User: The target is a head-tail adaptor protein from Stutzerimonas, possibly just one domain of it. Which surface does this nanobody cover?
Target sequence: MRIGRRRHPMELQKLTRVSDGMGGWQEGWSTIATEWAAVDSVSGDEYFAAAQLQTLLSVKVTMPYRADLTTEWRLIYHGKQFNVKAILPTNDMSEMTLLCEVTAIK
Starting nanobody: QVQLQESGGGLVQAGGSLRLSCTVSGRTEDVAVLGWFRQAAGKGREFVAAMLPIFDLTYHTDSVKGRFTISKDSAKNTMYLQMNSLKPEDTAVYYCAHSSSDRQIYRPESVDNWGQGTQVTVSS

Modelled complex:
């Protein structure tokens, strides 16, 4: 953790099949882990990449590297959903940066 | 519903300053992004600034960077726009806005609710 950079405990969730209790199933979000992550605004060059994803107000979430996280997962923090749009590992694979859209959870 | 009420507009000479306020009430859990737009006479609403209140992250359009600062007071559920070094081209009705998503908040179509607007007039 870098000095002066606050990290937040964020839940990592993925869609899994959950029994509906009647012999079938439906999709539901399952919490896989909690990671301590830094959250920052997107830089100018990252803005260009995010604009191609049609979002200008995106956050950059930095956490320890993990190979299992995909753009189909979401992060949860203080009642907000972070939809993972891009995953950018560092060169030494010690950390990863996620470009996320933030939405309120209904 | 989320309710937004602006205040603080007025007439000011070029080079002057104003601070706009936006009080947020109602279902505040539906807010992901708070922002300011402005509408000059005969034009559409244009993005000025936004923030994600849970992280104190802020964004400003290029024409106001260094002059306008968005901030909040969580105890009062109030967002501010501090406008310094005002120019005649800043003249507009300023609107507080919110969205449940930060996706494309710079577009008026992505706004979920608007305030009633407050007039800012900058004379030369």
């Amino acid at each position: 953790m870098r000095i002066g950079r606050r990290r937040h405990p964020m839940e990592l969730q993925k869609l899994t099949r959950v029994s509906d209790g009647m012999g079938g199933w439906q999709e539901g979000w399952s919490t896989i882990a909690t990671e301590w992550a830094a959250v920052d605004s997107v830089s100018g060059d990252e803005y260009f990449a995010a604009a191609q994803l049609q979002t200008l107000l995106s956050v950059k979430v930095t956490m320890p590297y993990r190979a299992d996280l995909t753009t189909e997962w979401r992060l949860i923090y203080h009642g907000k959903q972070f939809n993972v749009k891009a995953i950018l590992p560092t060169n030494d694979m010690s950390e990863m940066t996620l470009l996320c859209e933030v939405t309120a959870i209904k | 519903q989320v309710q937004l009420q602006e205040s603080g507009g007025g007439l000011v000479q070029a080079g002057g300053s104003l601070r706009l306020s936006c009080t947020v009430s109602g279902r505040t859990e539906d807010v992901a992004v708070l922002g300011w737009f402005r509408q000059a006479a005969g034009k559409g609403r244009e993005f000025v600034a936004a923030m994600l209140p849970i992280f104190d992250l802020t964004y400003h359009t290029d024409s106001v960077k260094g002059r306008f600062t968005i901030s909040k007071d969580s105890a009062k559920n109030t967002m501010y726009l501090q406008m310094n070094s005002l120019k005649p081209e800043d003249t507009a009705v300023y609107y507080c806005a919110h969205s449940s998503s930060d996706r494309q908040i710079y577009r008026p179509e992505s706004v979920d609710n608007w305030g009633q607007g407050t007039q800012v007039t900058v004379s030369s």

Expert: It covers several strands and neighbouring loops. CDR2 lies over the target's Val39, Tyr77 and Phe82, while CDR1 and CDR3 meet the stretch from Glu101 to Ala104. Numbering is sequential along each chain, not an antibody scheme. Every structure and outcome here is computed, not measured, with effects inferred by comparing predicted interfaces.

User: What does Ser100Asp do in CDR3?

Expert: It is predicted to be strongly deleterious. The binder's Ser100 shares a backbone hydrogen bond with the target's Ala104, but the variant has no reliable pose, so its contacts cannot explain the loss.

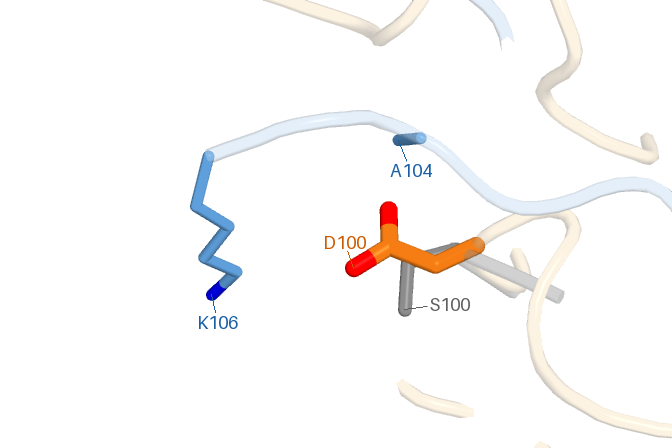
Ser100Asp laid onto the earlier pose near the target's Ala104 and Lys106, with the old side chain gray, the new one orange and target residues blue. Only one of the repeated predictions is pictured each time, with dashes for its possible hydrogen bonds; the text counts only contacts that most of the models share.

User: And Phe55Ile in CDR2?

Expert: Predicted affinity is about the same. Isoleucine gives up phenylalanine's contact with the target's His8 but still meets Val39, Tyr77 and Phe82, suggesting that this hydrophobic patch does not require an aromatic partner.

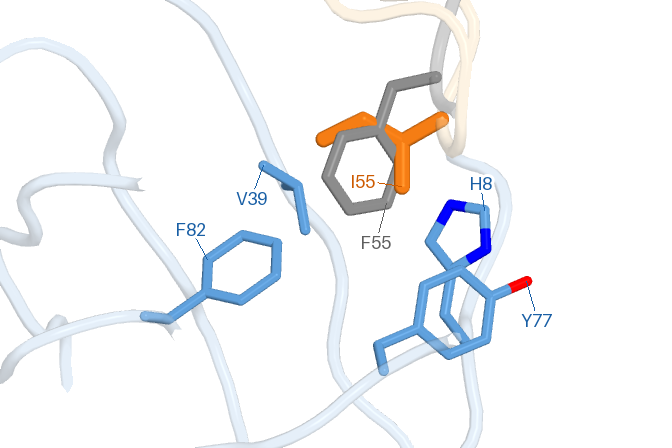
Phe55Ile beside the target's His8, Val39, Tyr77 and Phe82.

User: What about Ala32Val in CDR1?

Expert: This replacement is predicted to be beneficial, and the variant becomes the best design so far. Alanine touches the target's Val102 and Thr103, and valine reaches Ala104 as well. Its extra methyl groups probably fill spare room, although contacts also shift elsewhere, with several lost at the target's Leu57 and others gained at Ser58.

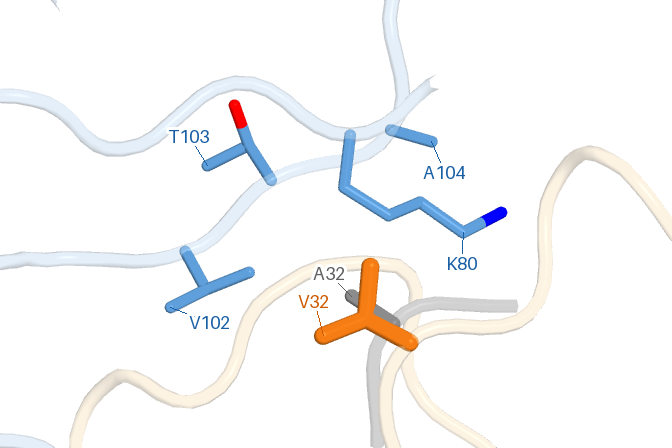
Ala32Val with the target's Lys80, Val102, Thr103 and Ala104.

User: How does Ser100Asp fare with Val32 in place?

Expert: Here it is predicted to be neutral and is not kept. Aspartate preserves the backbone bond to the target's Ala104 and adds a salt bridge to Lys106. The cost of stripping water from both charges may cancel that gain.

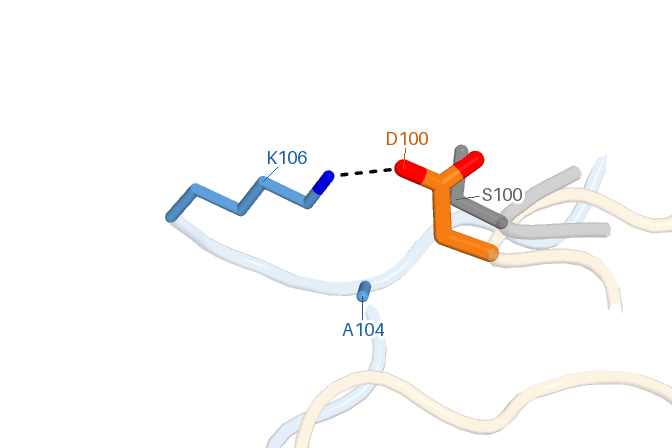
Ser100Asp near the target's Ala104 and Lys106.

User: What happens with Phe55Leu?

Expert: Predicted affinity is higher, so Leu55 joins Val32 in the best design so far. Leucine leaves the target's His8 and Met10, keeps Val39, Tyr77 and Phe82, and gains Val59. Shape probably matters, since the equally large isoleucine brought no predicted gain, though that was in the starting design.

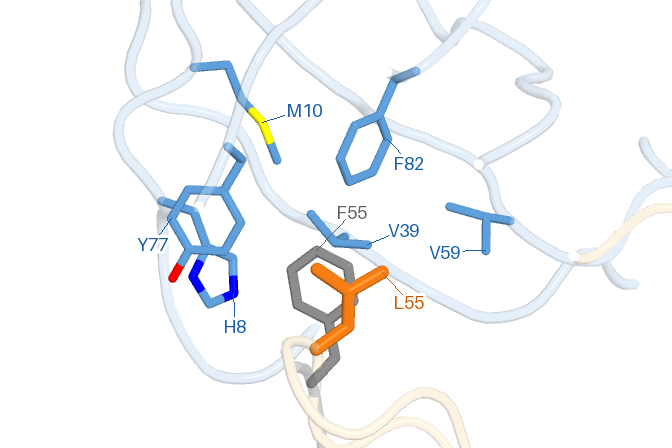
Phe55Leu among the target's His8, Met10, Val39, Val59, Tyr77 and Phe82.

User: And Ser100Asp on top of Val32 and Leu55?

Expert: It is predicted to be harmless but no help, so serine stays. Once more, the backbone bond to the target's Ala104 holds and the Lys106 salt bridge forms, while the binder's Arg103 loses touch with the target's Thr55.

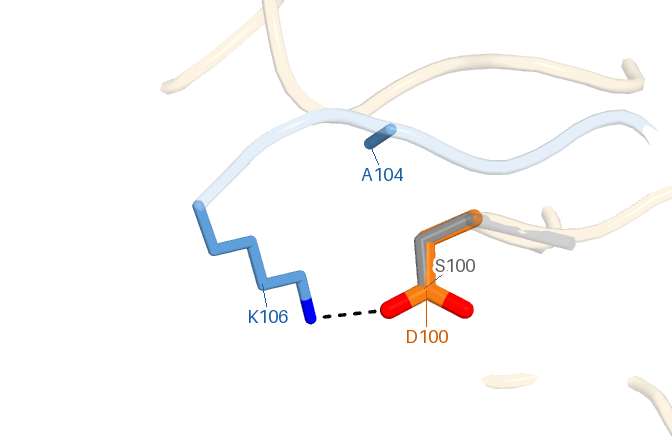
Ser100Asp alongside the target's Ala104 and Lys106.

User: What does Pro53Leu do in CDR2?

Expert: Predicted affinity is far lower. Neither residue makes lasting contact with the target, so the effect is presumably indirect, perhaps through loop shape. The binder's Val31 loses its backbone bond to the target's Lys80, and the binder's Leu55 trades Val59 for His8.

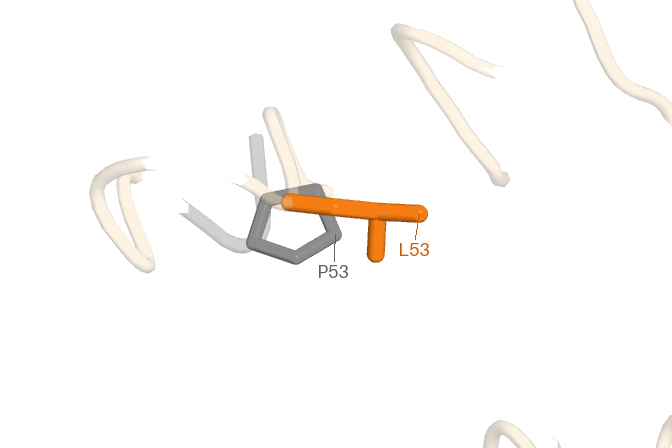
Pro53Leu, with no target residue near enough to draw.

User: How about Val32Pro?

Expert: It is predicted to be very harmful. Valine rests against the target's Val102, Thr103 and Ala104, whereas the proline variant has no dependable pose. Proline's ring restricts the backbone and may distort CDR1.

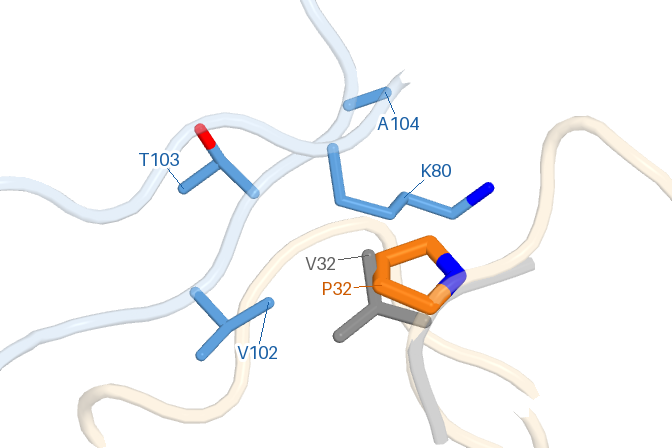
Val32Pro with the target's Lys80, Val102, Thr103 and Ala104.

User: And Asp102Pro in CDR3?

Expert: This is also predicted to be strongly deleterious. The binder's Asp102 touches the target's Ser58, Glu101 and Val102, pairing backbone to backbone with that valine. No convincing pose emerges with proline, whose lack of an amide hydrogen could break the pairing.

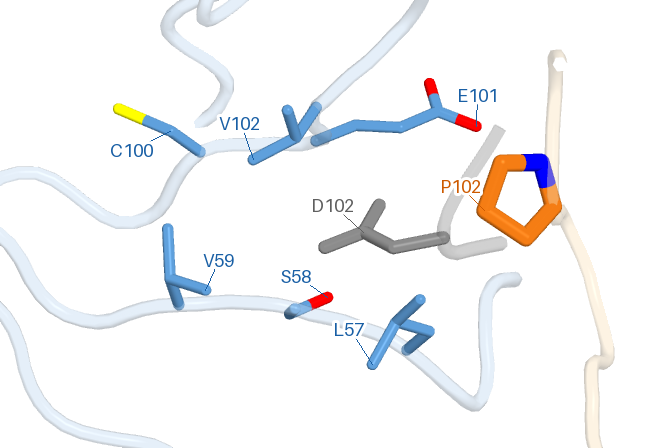
Asp102Pro near the target's Ser58, Glu101 and Val102.

User: What about Asp102Gly?

Expert: Predicted affinity is much lower. Glycine retains the backbone pairing with the target's Val102 but loses aspartate's other contacts there and at Ser58 and Glu101. Pairing alone seems insufficient without a side chain to fill the space, and glycine may also loosen the loop.

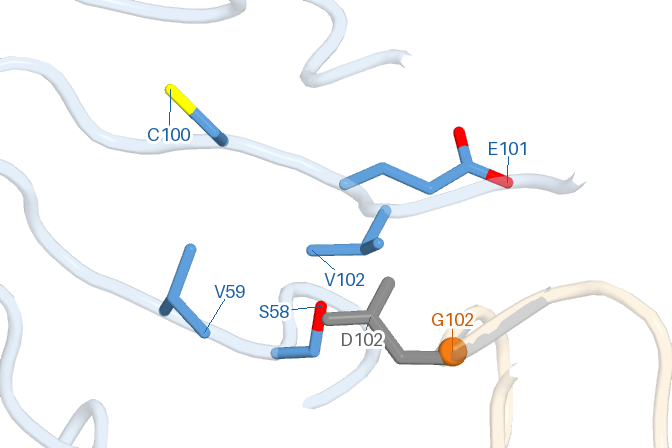
Asp102Gly near the target's Ser58, Glu101 and Val102.

User: What comes of Leu57Phe + Arg103Tyr + Gln104Lys, spanning CDR2 and CDR3?

Expert: Together they are predicted to be neutral, and none is kept. The binder's Phe57 extends leucine's contact with the target's Asp40 to Val39, Ser41 and Val59. Tyr103 stays against the target's Glu101 while exchanging Thr55 for Leu56, and Lys104 preserves glutamine's backbone bond to Leu56. Contacts vanish elsewhere, so gains and losses may offset each other.

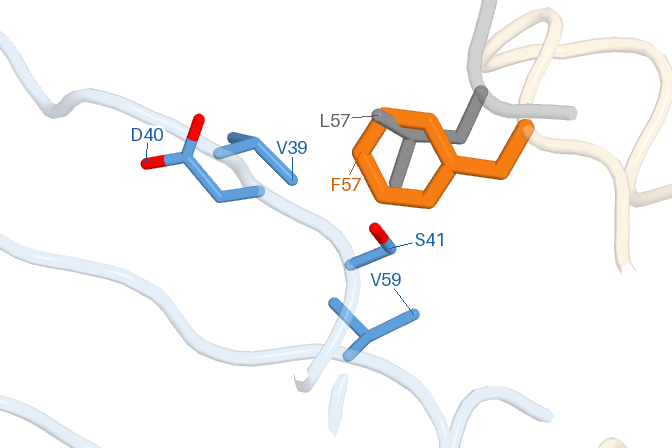
Leu57Phe beside the target's Val39, Asp40, Ser41 and Val59.

User: And Leu52Arg + Leu55Tyr + Asp102Tyr, in the same two loops?

Expert: The combination is predicted to be highly deleterious. The original residues cover the target's Val102, the patch around Phe82, and Ser58, but the variant cannot be placed with confidence. A charge beside valine or crowding by either tyrosine could be responsible, and their effects cannot be separated.

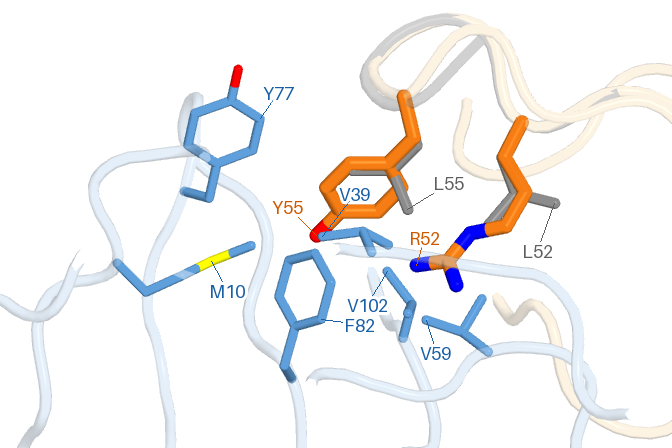
Leu55Tyr and Leu52Arg laid onto the earlier pose near the target's Val39, Val59, Tyr77, Phe82 and Val102.

User: How does Val32Leu fare?

Expert: Predicted affinity is far lower. Leucine keeps the target's Val102 and Thr103 but swaps Ala104 for Lys80, and the binder's Leu52 and Leu55 each lose a hydrophobic contact. The site seems to fit compact valine, with the longer leucine nudging the binder out of place.

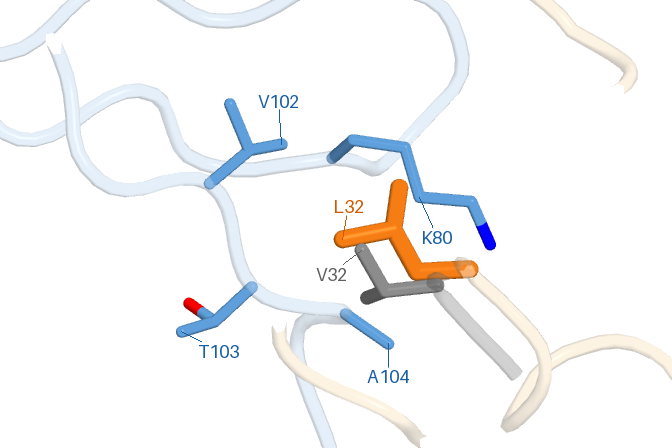
Val32Leu with the target's Lys80, Val102, Thr103 and Ala104.

User: What about Pro53Leu + Ser100Asp + Asp102Leu?

Expert: This set is predicted to be helpful, and all three replacements enter the best design so far. The binder's Leu102 gives up some of aspartate's hydrogen bonds but keeps the backbone pairing with the target's Val102, and lies against Leu57, Ser58 and Val102. Asp100 forms its salt bridge to the target's Lys106, while Leu53 still has no steady contact.

A nonpolar residue plausibly suits the target's leucine and valine, and removes a negative charge near its Glu101. Yet Asp102Leu never appears alone, so it cannot take the credit, and the contacts do not explain why Pro53Leu is now tolerated.

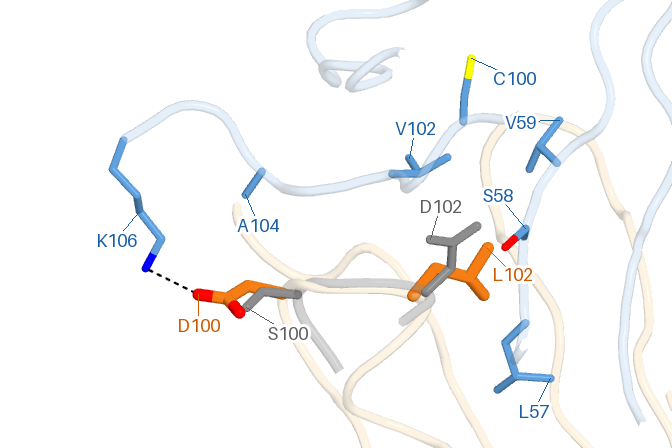
Asp102Leu and Ser100Asp with the target's Leu57, Ser58, Val102, Ala104 and Lys106.

User: What does Leu52Ile do in CDR2?

Expert: It is predicted to be harmful. Leucine rests on the target's Val102, whereas isoleucine only grazes Val59. Branching closer to the backbone probably leaves it unable to fill the same space.

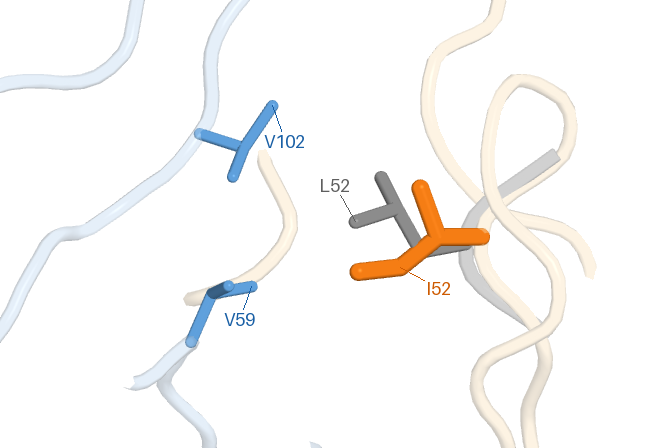
Leu52Ile near the target's Val59 and Val102.

User: And Glu29Val + Asp30Gln + Ser101Leu, in CDR1 and CDR3?

Expert: Predicted affinity is much lower. The binder's Val29 keeps the backbone bond to the target's Lys80, but Gln30 only brushes Ala104, which aspartate sat against. Leu101 makes fuller contact than serine, against the target's Glu101 and Thr103, while the salt bridge to Lys106 disappears. Added bulk or the loss of two acidic residues near the target's lysines may matter, but no single cause is isolated.

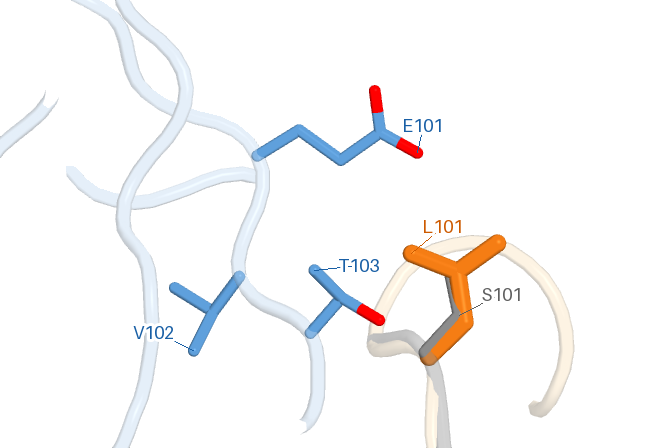
Ser101Leu beside the target's Glu101, Val102 and Thr103.

User: How about Tyr59Lys in CDR2?

Expert: It is predicted to be severely deleterious. Tyrosine lies across the target's Ser41, Val42, Ser43 and Leu57 and hydrogen bonds to the backbone of Ser58. Lysine yields no trustworthy pose, probably because a flexible, charged chain cannot replace that broad ring and its hydroxyl.

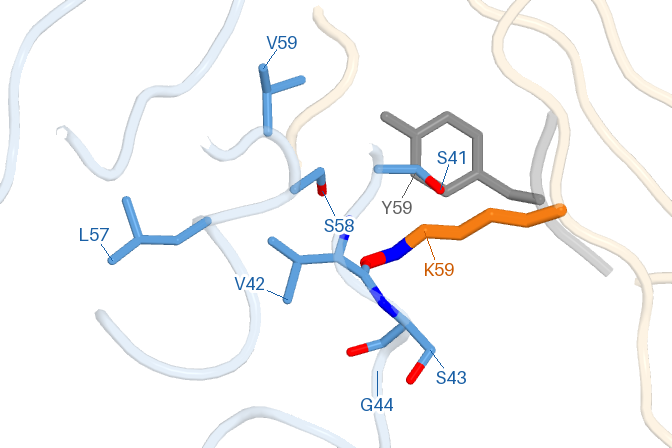
Tyr59Lys near the target's Ser41, Val42, Ser43, Leu57 and Ser58.

User: What happens with Ser101Asp + Leu102Tyr + Arg107Leu in CDR3?

Expert: The trio is predicted to be very harmful, and its pose is uncertain. Beforehand, the binder's Ser101 only skims the target and Arg107 has no lasting contact, while Leu102 sits against the target's Leu57, Ser58 and Val102. Tyrosine may be too large there, or aspartate may repel the target's Glu101, but neither is tested alone.

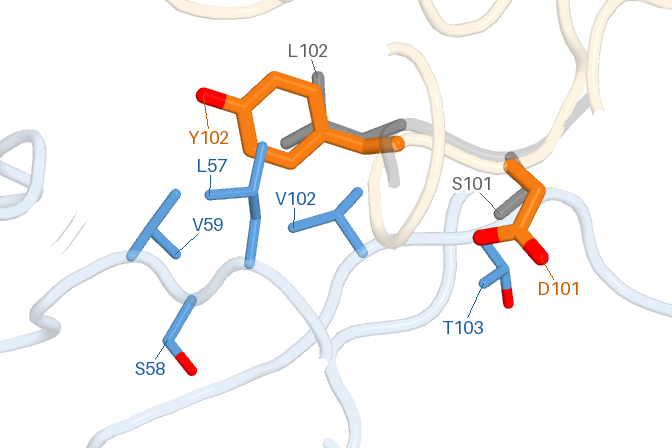
Leu102Tyr and Ser101Asp with the target's Leu57, Ser58, Val102 and Thr103.

User: And Tyr106Trp in CDR3?

Expert: Predicted affinity is lower. Tyrosine lies against the target's Leu56 and Leu57, while tryptophan makes only glancing contact with Leu57. The larger ring apparently cannot settle against this loop.

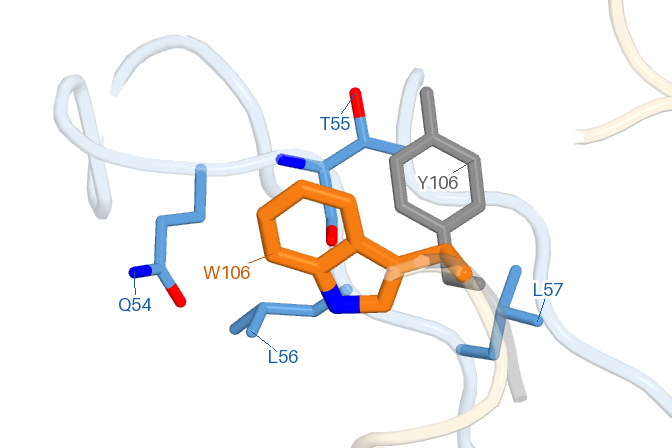
Tyr106Trp beside the target's Gln54, Thr55, Leu56 and Leu57.

User: Which design is best overall?

Expert: It carries Ala32Val + Pro53Leu + Phe55Leu + Ser100Asp + Asp102Leu. Its modelled interface is confident, and its predicted affinity is far higher than the starting design's.
Final nanobody: QVQLQESGGGLVQAGGSLRLSCTVSGRTEDVVVLGWFRQAAGKGREFVAAMLLILDLTYHTDSVKGRFTISKDSAKNTMYLQMNSLKPEDTAVYYCAHSDSLRQIYRPESVDNWGQGTQVTVSS

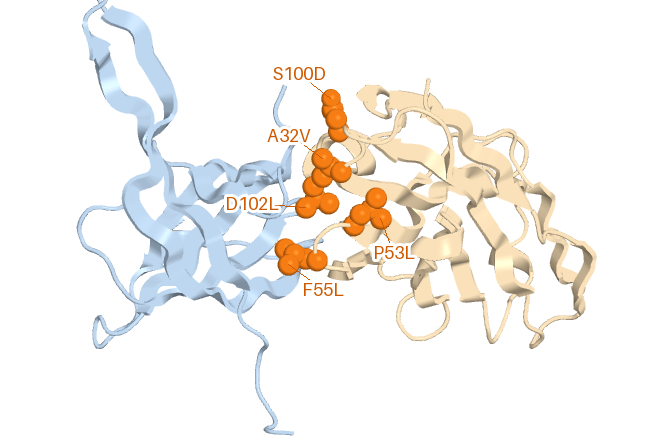
The whole final complex, with the target pale blue, the binder pale orange and side chains that differ from the start as orange spheres.

User: So what does this target want from a binder?

Expert: The predictions favor closely fitted nonpolar side chains, supported by backbone hydrogen bonds to the target's Lys80, Val102 and Ala104. They prefer valine at binder position 32, against the target's Val102 to Ala104, leucine at 52, against Val102, and leucine at 55, against Val39, Tyr77 and Phe82. Tyrosine suits both position 59, across the target's Ser41 to Ser43, and position 106, against its Leu56 and Leu57.

Binder position 102 appears to need backbone pairing plus a medium-sized side chain. Leucine there is favored in combination with Leu53 and Asp100, although Asp100's salt bridge brings no predicted gain alone.

The predictions argue against proline at 32 or 102, glycine at 102, leucine at 32, isoleucine at 52, lysine at 59, tryptophan at 106 and Pro53Leu by itself. Throughout, they favor matching shape over simply adding bulk or charge.